Design review: an antibody Fv against UniProt P40099

The target is the protein with UniProt accession P40099: MATKQLLRRQIKRVINALDYDIIAAESHTISQAVRSLIASANSRRVACYMSMDKGEVTTGEIIKNLFQDGQEVFLPRCTHTSESKHFKLREDHHPHLIFHRMSSLKMVRDLKPQGPYQLKEPEPHIEESDILDVVLVPGVAFDIKTGARMGHGAGYYDDFFQRYKILHEGQKPLLVGLCLMEQVASPIPLEKHDYSMDCIVCGDGSIHWFQ

The starting Fv is: VH: EVQLVESGGGLVKPGGSLRLSCAASGFTFSDAWMSWVRQAPGKGLEWVGRIKSDYESGTTDYAAPVKGRFTISRDDSKNTLYLQMNSLKTEDTAVYYCTREGSTSAWWDSSYYYFDYWGQGTLVTVSS VL: DIVMTQSPDSLAVSLGERATINCKSSQSVLYSTNNKNYLAWYQQKPGQPPKLLMYWASTRESGVPDRFSGSGSGAEFTLTISSLQAEDVAIYYCQQYYSTPTFGGGTKVEIK

Predicted complex (target, then binder):
């Protein structure tokens, strides 16, 4: 617990000190590796995230490529169990993540920053996802030896993956972590509800697969 | 015990400059997000600006009336917050409070917070 | 910027009676994603700096007497002092932190 919080702070310090050109170069390399991965897996329905201005792998090129290559693109909206129509996994866990279908790149570009964190999220009325082939997963740190992921601490993605499995008879999409080289860390402790990645795509273009 | 002690206030002419300091103790200063809040004599409270921790690269944000004229900085080795005020105007006359933000967001770097500890303030008077 | 409007500007209340202070924001400060109201209350006694009373609209800061309570949601909030004491004479401010922080104009509470 204290070790995770300390590691989060240390990684964020490193990433926030990075030159933008380094983040851009690594993000471009990741986007090309992801494009090839999606093509080779013949994946159709891809969930991605809207990257923040800094502090993580940027996803603008990835999202553009997904539309150019004819994929169905889904983006996340963060919400609360009191406003979600989906079942609640645990009484004391309120973060819910919902993916919504984006019909075009223009629709993505037209998203407005909202709320105290200025997040660009789909509107609630937009068609929700059902089956997903691939989910591109953000994180603060990734363990390329084990597939472990450390998120921001709210558990949005882990909650979504567990709900997805229940709804789809134990099936899950391919979980692909997107990782700057500076986000590689070991060891990352896993807790009961934490999901590991199926693979991690790193800023040098390497792809690490796990059993 | 958390303590915040401001210094450097005084009388300055319009167009002048002044540097305020805030000595912090009783908490891990390098982890904290810090703000300046001012209060004109007999008036309400007005947020001036803030500086995040080194984990957020010391990102600063400023209220519109002071943007471009005021600069917030910190020296974590001295547990000290600074406010450099340039091109001062008579409407900058106020008591300036050093404040600590209530918690650091682990979720997103762009959030704002309430102010859980306040210094006693230092008076800045801008008058000809 | 979110404009915060307090009412009344001043309030005279007898010792032991209830004081009610209202705060309106020009837009909602409730973030539905975490179900939290980004609103705080401060007390400023004469000659003193402000002191935090409440955050998240209704959470009392440590050491604040339980006669202080906060309520409301969205764009309308209330600070209640259930039984006014002599030491509660002060100016009270609300503050939003949903975006760039802004304060209400203050409500002065006096003994009637």
């Amino acid at each position: 617990m204290a070790t995770k919080q300390l590691l989060r702070r240390q990684i964020k310090r490193v990433i926030n000190a990075l030159d933008y050109d380094i983040i851009a170069a690594e993000s471009h390399t990741i986007s090309q590796a992801v494009r090839s991965l999606i093509a080779s897996a013949n994946s159709r329905r891809v969930a991605c995230y809207m990257s923040m201005d800094k502090g993580e792998v940027t996803t603008g090129e990835i999202i553009k490529n997904l539309f150019q290559d004819g994929q169905e693109v889904f983006l996340p909206r963060c919400t609360h169990t009191s406003e979600s129509k989906h079942f609640k996994l645990r009484e004391d866990h309120h973060p819910h993540l919902i993916f919504h279908r984006m019909s075009s790149l223009k629709m993505v570009r037209d998203l407005k920053p909202q709320g105290p964190y200025q997040l660009k999220e789909p509107e609630p009325h937009i068609e929700e996802s059902d089956i997903l082939d691939v989910v591109l997963v953000p994180g603060v740190a990734f363990d390329i030896k084990t597939g472990a992921r450390m998120g921001h601490g709210a558990g949005y993605y882990d909650d979504f993956f567990q709900r997805y499995k229940i709804l789809h008879e134990g099936q899950k999409p391919l979980l692909v972590g997107l990782c700057l080289m500076e986000q590689v860390a070991s060891p990352i402790p896993l807790e009961k509800h934490d999901y590991s990645m199926d693979c991690i795509v790193c800023g040098d273009g390497s792809i690490h697969w796990f059993q | 015990e958390v303590q915040l002690v401001e210094s450097g206030g005084g009388l300055v002419k319009p167009g002048g400059s002044l540097r305020l300091s805030c000595a912090a103790s009783g908490f891990t200063f390098s982890d904290a997000w810090m703000s300046w809040v001012r209060q004109a004599p007999g008036k309400g409270l007005e947020w001036v600006g803030r500086i995040k921790s080194d984990y957020e690269s010391g990102t600063t944000d400023y209220a519109a009336p002071v943007k471009g004229r005021f600069t917030i900085s910190r020296d974590d080795s001295k547990n000290t917050l600074y406010l450099q005020m340039n091109s001062l105007k008579t409407e900058d006359t106020a008591v300036y409070y050093c404040t600590r933000e209530g918690s650091t967001s682990a979720w997103w770097d762009s959030s704002y917070y309430y102010f859980d500890y306040w210094g006693q303030g230092t008076l800045v008077t801008v008058s000809s | 910027d979110i404009v915060m409007t307090q009412s009344p500007d001043s309030l005279a209340v007898s010792l032991g009676e209830r004081a009610t202070i209202n705060c309106k924001s020009s837009q909602s400060v409730l973030y539905s994603t975490n179900n939290k109201n980004y609103l705080a209350w401060y007390q400023q006694k004469p000659g003193q700096p402000p002191k935090l009373l409440m955050y998240w609209a209704s959470t009392r800061e440590s050491g604040v007497p339980d006669r202080f309570s906060g309520s409301g949601s969205g764009a309308e909030f209330t600070l209640t002092i259930s039984s006014l004491q002599a030491e509660d004479v002060a100016i009270y401010y609300c503050q939003q932190y949903y975006s760039t922080p802004t304060f209400g104009g203050g409500t002065k509470v006096e003994i009637k």

Binder residues carry H: for the heavy chain or L: for the light chain, numbered sequentially along each, and target residues have no prefix. At one side of the site, heavy-chain loops CDR-H1 and CDR-H2 meet a helix bearing Arg9, Lys12, Arg13 and Asn16. CDR-H3 reaches His152 and Tyr156 and joins the light chain around a loop formed by Gly115, Pro116 and Tyr117. CDR-L1 also lies against the strand from Cys78 to His80. All structures and outcomes here are computed predictions, not laboratory measurements.

Step 1 combines three mutations: H:glutamate 56 to threonine, L:serine 32 to phenylalanine and L:asparagine 35 to tyrosine. H:Glu56 grazes Asn16, L:Ser32 grazes His80 and Glu83, and L:Asn35 rests against His80. With these changes, the complex is predicted to form far less readily, and the starting design remains the baseline. The variant has no reliable placement on the target. Two new aromatic rings may crowd CDR-L1 near His80, but the effects cannot be separated.

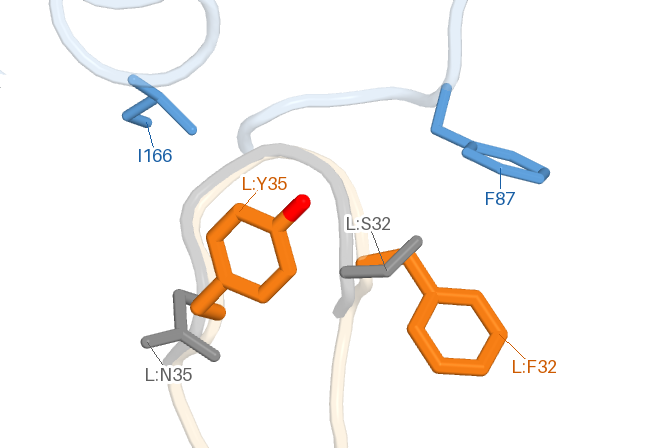
L:Asparagine 35 to tyrosine and L:serine 32 to phenylalanine are shown with Phe87 and Ile166, with old side chains gray, new ones orange and target residues blue. The close-ups each come from a single predicted structure, whose polar contacts are dashed; only those that persist from model to model count as bonds in the text.

Step 2 changes H:aspartate 31 to tryptophan and H:glutamate 56 to asparagine. H:Asp31 lies against Arg9 and forms a salt bridge with it, while H:Glu56 only brushes Asn16. Computed against the baseline, the pair is strongly negative for binding and is dropped. No dependable binding geometry emerges. Losing the salt bridge is a plausible cause, although both mutations remove negative charge beside a basic helix.

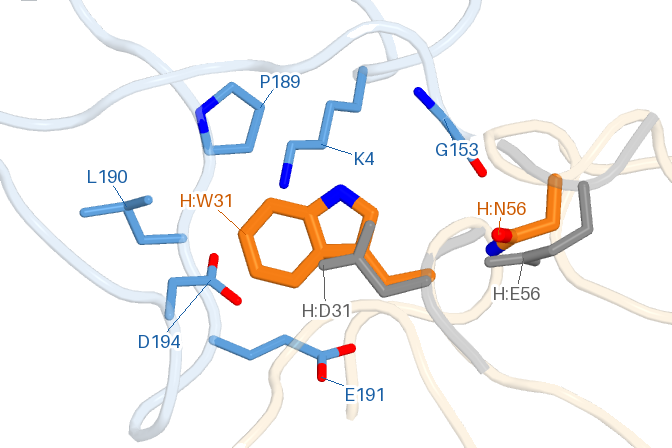
H:Aspartate 31 to tryptophan and H:glutamate 56 to asparagine are shown with Lys4, Gly153, Pro189, Leu190, Glu191 and Asp194.

Step 3 changes H:glutamate 56 to aspartate, H:serine 57 to glycine and H:tryptophan 107 to phenylalanine. H:Glu56 skims Asn16, H:Ser57 hydrogen-bonds to that residue's backbone, and H:Trp107 sits among Cys78, Tyr117, His152 and Tyr156. After these mutations, the Fv is expected to bind tighter, and it becomes the baseline. H:Phe107 keeps His152 and Tyr156, gives up Cys78 and Tyr117, and gains Ala154. H:Asp56 lightly touches Lys12 and Asn16, H:Gly57 loses the hydrogen bond, and L:Ser32 settles against Glu83. The smaller ring may fit better beside Ala154, though the CDR-H2 changes could also account for the gain.

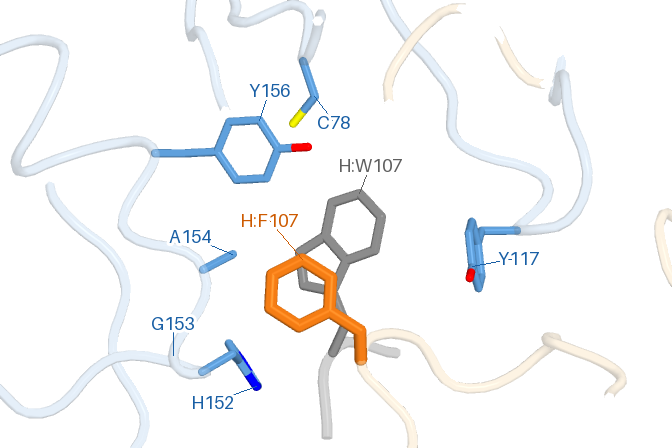
H:Tryptophan 107 to phenylalanine is shown with Cys78, Tyr117, His152, Gly153, Ala154 and Tyr156.

Step 4 pairs H:serine 111 to alanine with L:threonine 33 to aspartate. H:Ser111 contacts Tyr117. L:Thr33 lies against Cys78 and Thr79 and hydrogen-bonds to the backbones of Cys78 and His80. The predicted verdict is a severely impaired binder, so the baseline stands. With no trustworthy pose, the cause is uncertain, but a carboxylate would be costly to bury against the strand and cannot donate a hydrogen bond as a hydroxyl can. The alanine may contribute too.

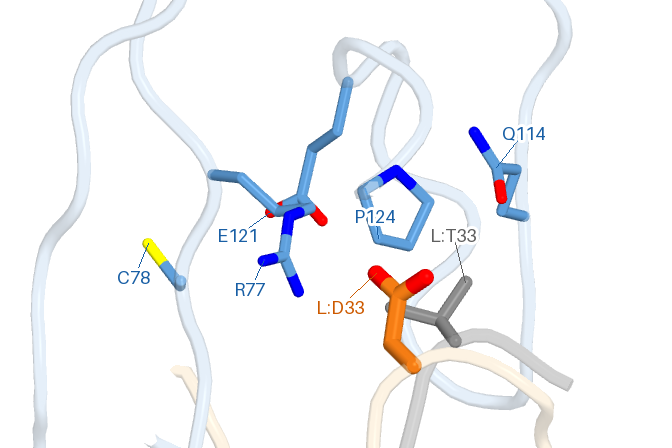
L:Threonine 33 to aspartate is shown with Arg77, Cys78, Gln114, Glu121 and Pro124.

Step 5 changes only H:aspartate 31 to glutamine, replacing the salt-bridge partner of Arg9. The prediction flags this variant as probably far looser than the baseline, and it is set aside. It cannot be placed with confidence. Glutamine is polar but uncharged, so this isolated change suggests that the negative charge matters, in agreement with step 2.

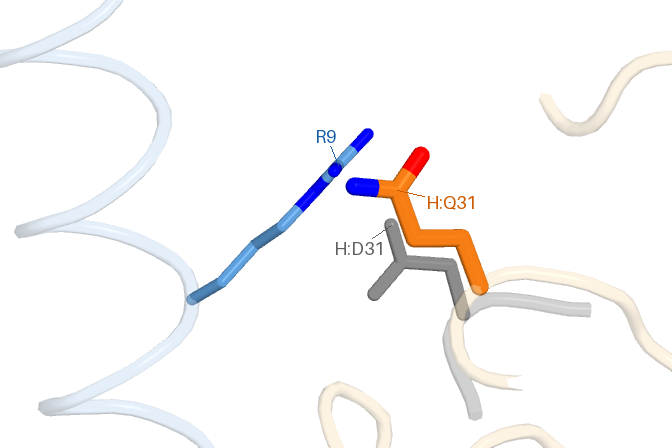
H:Aspartate 31 to glutamine is shown with Arg9.

Step 6 changes H:aspartate 31 to serine and returns H:aspartate 56 to glutamate. The former pairs with Arg9, and the latter has marginal contact with Lys12 and Asn16. Upon these mutations, the modelled complex forms much less readily, and neither is kept. Its geometry is again uncertain. Because the starting design accommodates H:Glu56, suspicion falls on H:Ser31. Large, medium and small neutral replacements for H:Asp31 all accompany large losses, which points to charge more than size.

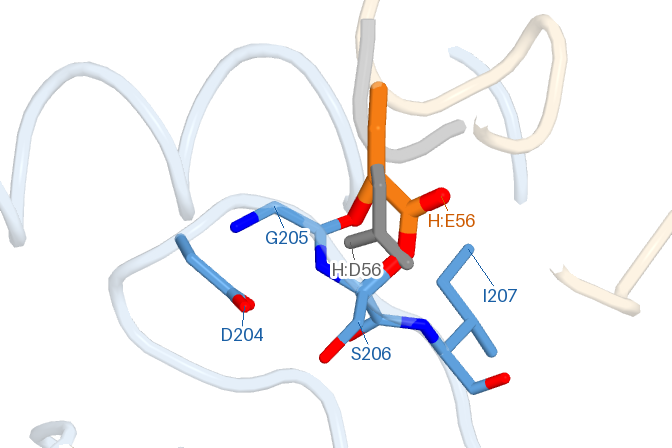
H:Aspartate 56 to glutamate is shown with Asp204, Gly205, Ser206 and Ile207.

Step 7 combines H:alanine 106 to glutamate, H:serine 111 to glycine and L:threonine 33 to serine. H:Ala106 just reaches Lys12, H:Ser111 rests on Tyr117, and L:Thr33 holds the strand from Cys78 to His80. Relative to the baseline, the computed outcome is positive for binding, and all three are carried forward. H:Glu106 now lies against Tyr117, while H:Gly111 only brushes Pro116 and Tyr117. L:Ser33 keeps the hydrogen bonds to the strand without threonine's packing. Elsewhere, H:Tyr55 gains a hydrogen bond to Arg9, and H:Trp108 reaches Cys78. Smaller side chains may give CDR-H3 room to settle, but no single mutation can take the credit.

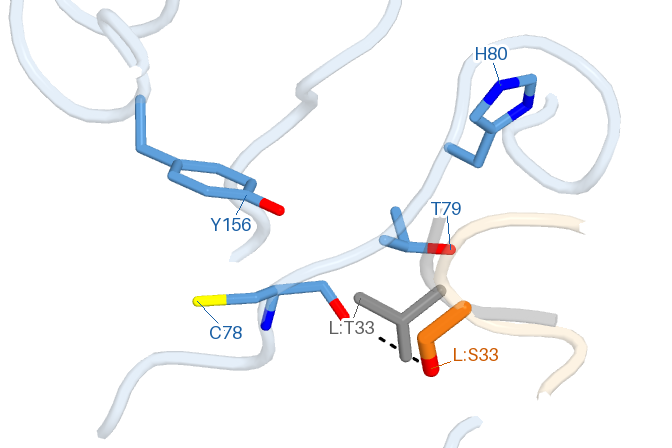
L:Threonine 33 to serine is shown with Cys78, Thr79, His80 and Tyr156.

Step 8 changes H:serine 105 to aspartate, at a CDR-H3 position with no persistent target contact. After this mutation, the Fv is predicted to bind about as before, and the baseline keeps serine. The aspartate finds no regular partner either, which may explain the indifference, although H:Phe107 loses contact with Tyr156.

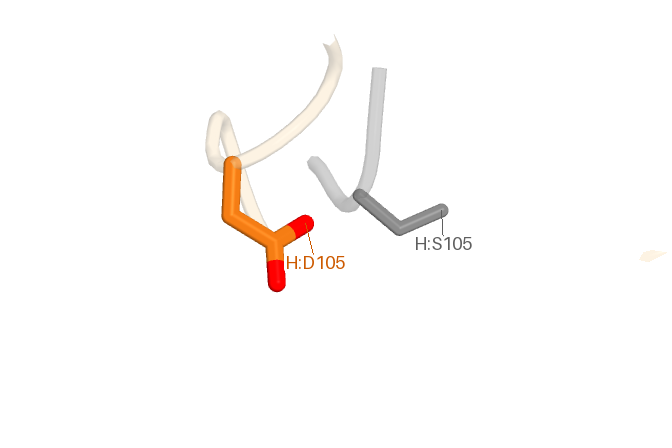
H:Serine 105 to aspartate is shown, with no target residue close enough to draw.

Step 9 changes L:tyrosine 31 to histidine and L:serine 33 to threonine. L:Tyr31 covers Gly115, Pro116 and Tyr117, and L:Ser33 bonds to the strand's backbone. The computed verdict on this variant is a greatly impaired binder, and it is discarded. No convincing pose is found. Since earlier baselines accommodate L:Thr33, the likelier cause is histidine, whose smaller, more polar ring may cover the Pro116 loop poorly.

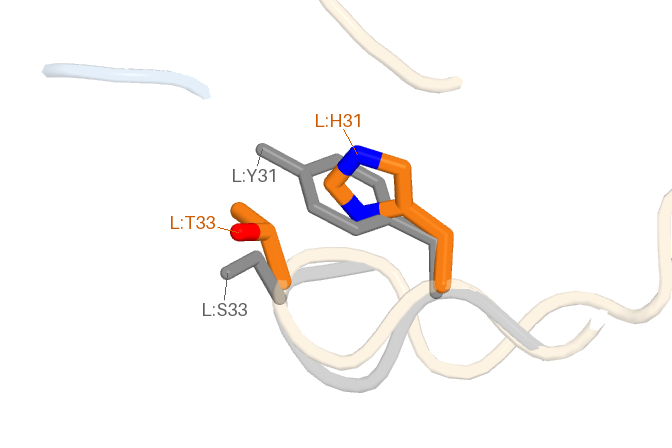
L:Tyrosine 31 to histidine and L:serine 33 to threonine are shown, with no target residue near enough to include.

Step 10 changes L:serine 33 to histidine, where serine hydrogen-bonds to the backbones of Cys78 and His80. Predicted binding is flagged as probably indistinguishable from the baseline, which stays in place. L:His33 keeps the Cys78 bond, packs against Cys78 and Thr79, and hydrogen-bonds to Glu121, but lacks the His80 bond. H:Asp54 trades its salt bridge with Arg13 for simple packing, H:Tyr55 loses its hydrogen bond to Arg9, and H:Trp108 leaves Cys78. The gains and losses appear to cancel.

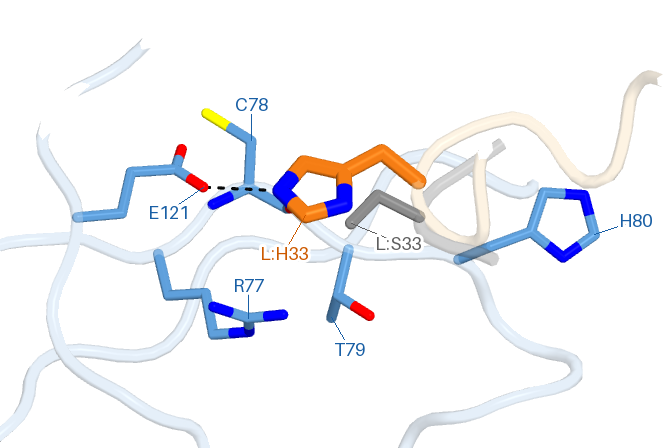
L:Serine 33 to histidine is shown with Arg77, Cys78, Thr79, His80 and Glu121.

Step 11 changes L:serine 33 to leucine, at the same contact with Cys78 and His80. Upon this mutation, the complex is expected to form far less readily, so serine stays. The variant has no well-defined position on the target. Size alone is an unlikely reason, given that histidine fits. More probably the strand needs a side chain that can donate a hydrogen bond, as serine, threonine and histidine can, and leucine and aspartate cannot.

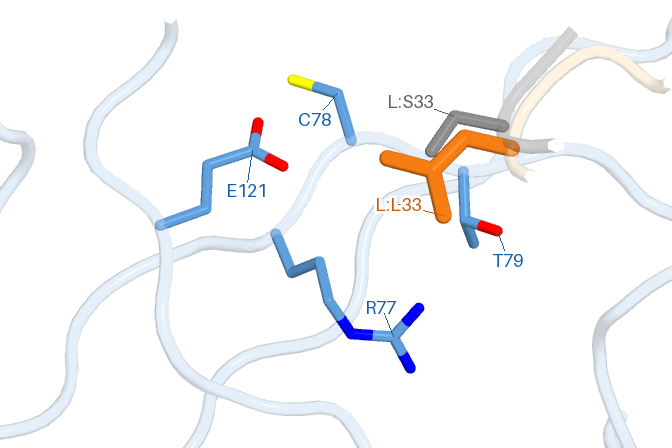
L:Serine 33 to leucine is shown with Arg77, Cys78, Thr79 and Glu121.

Step 12 changes H:serine 105 to leucine, replacing a side chain that has no stable target partner. Computed against the baseline, the result is negative for binding, and the mutation is not kept. H:Leu105 reaches Tyr117, H:Glu106 gains Arg8 and His152, and the backbone of H:Asp56 bonds to Lys54. However, H:Asp54 loses its salt bridge with Arg13, and H:Trp108 loses Cys78. Leucine may seek hydrophobic contact and shift the Fv at the expense of more valuable interactions.

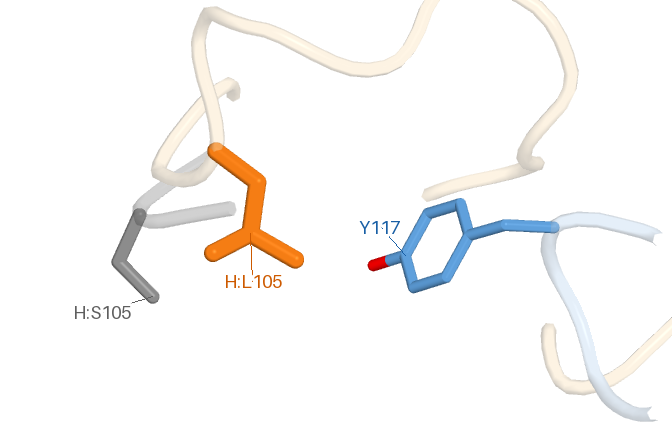
H:Serine 105 to leucine is shown with Tyr117.

Step 13 changes H:serine 105 to glutamate, again starting from a residue without lasting contact. After this mutation, the modelled Fv likely binds slightly tighter, and it becomes the baseline. H:Glu105 has no consistent partner, and H:Tyr55 loses its hydrogen bond to Arg9, so the contacts do not explain the gain. One possibility is that glutamate carries its charge nearer the basic helix than the shorter aspartate does.

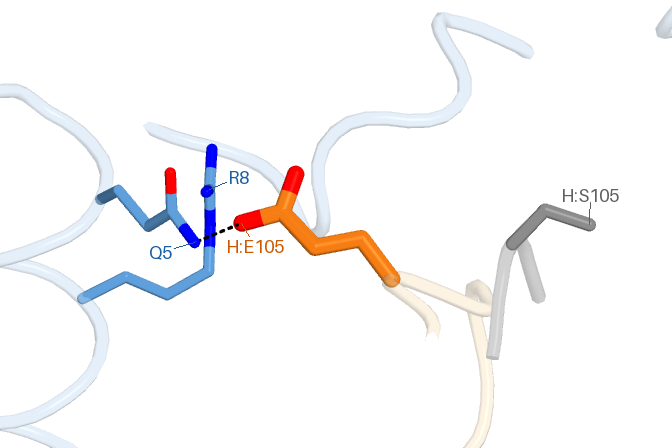
H:Serine 105 to glutamate is shown with Gln5 and Arg8.

Step 14 changes L:tyrosine 31 to isoleucine, L:serine 32 to valine and L:asparagine 35 to tyrosine. L:Tyr31 rests on Pro116 and Tyr117, L:Ser32 on Glu83, and L:Asn35 on His80. The verdict from prediction is a much poorer binder, leaving the baseline unchanged. The pose is too uncertain to assign new contacts. The variant both removes the tyrosine replaced in step 9 and enlarges the polar residues replaced in step 1, and either could disturb the fit of CDR-L1.

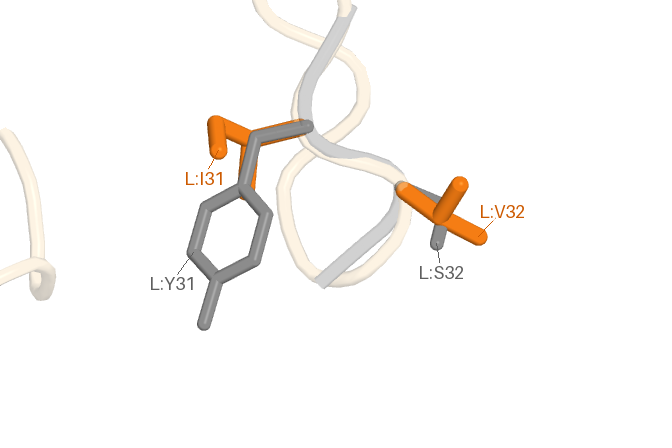
L:Tyrosine 31 to isoleucine and L:serine 32 to valine are shown, with no target residue within drawing distance.

The best design in the series is the baseline from step 13: VH: EVQLVESGGGLVKPGGSLRLSCAASGFTFSDAWMSWVRQAPGKGLEWVGRIKSDYDGGTTDYAAPVKGRFTISRDDSKNTLYLQMNSLKTEDTAVYYCTREGSTEEFWDSGYYYFDYWGQGTLVTVSS VL: DIVMTQSPDSLAVSLGERATINCKSSQSVLYSSNNKNYLAWYQQKPGQPPKLLMYWASTRESGVPDRFSGSGSGAEFTLTISSLQAEDVAIYYCQQYYSTPTFGGGTKVEIK

It differs from the start by H:Asp56, H:Gly57 and H:Phe107 from step 3, H:Glu106, H:Gly111 and L:Ser33 from step 7, and H:Glu105 from step 13. Its predicted binding ranks far above that of the starting design, and its modelled interface is moderately confident.

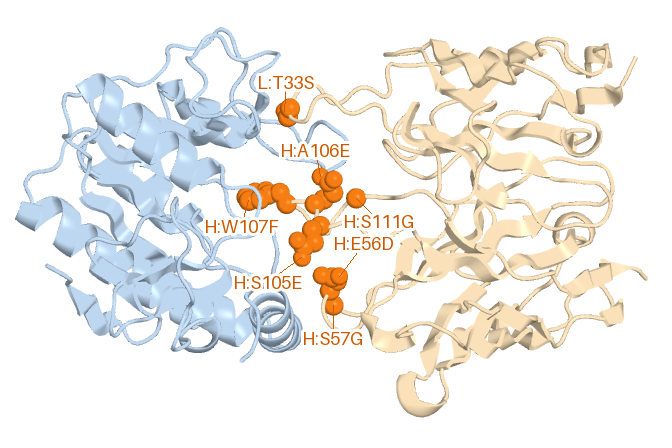
The whole final complex is shown with the target pale blue, the binder pale orange and the side chains that differ from the start as orange spheres.

Against this target, the predictions favor acidic side chains facing the basic helix, with H:Asp31 at Arg9 and H:Asp54 at Arg13, and H:Tyr55 lying against both arginines. The evidence is most direct for H:Asp31. They also favor aromatic cover: H:Phe107 against His152, Ala154 and Tyr156, H:Trp108 against Tyr117 and Leu119, and L:Tyr31, L:Tyr38 and L:Tyr98 around Pro116, with H:Ser110 bonding to the backbone of Tyr117. Of that group, only H:107 and L:31 are varied, and never alone. At the Cys78 strand, they favor a hydrogen-bond donor at L:33, apparently with small polar neighbors at L:32 and L:35. Glutamate at H:105 offers a slight predicted benefit. The predictions argue against neutralizing H:Asp31 or placing leucine at L:33 or H:105. Less certainly, because the mutations come in combinations, they also disfavor aspartate at L:33, replacing L:Tyr31, and adding bulk at L:32 and L:35.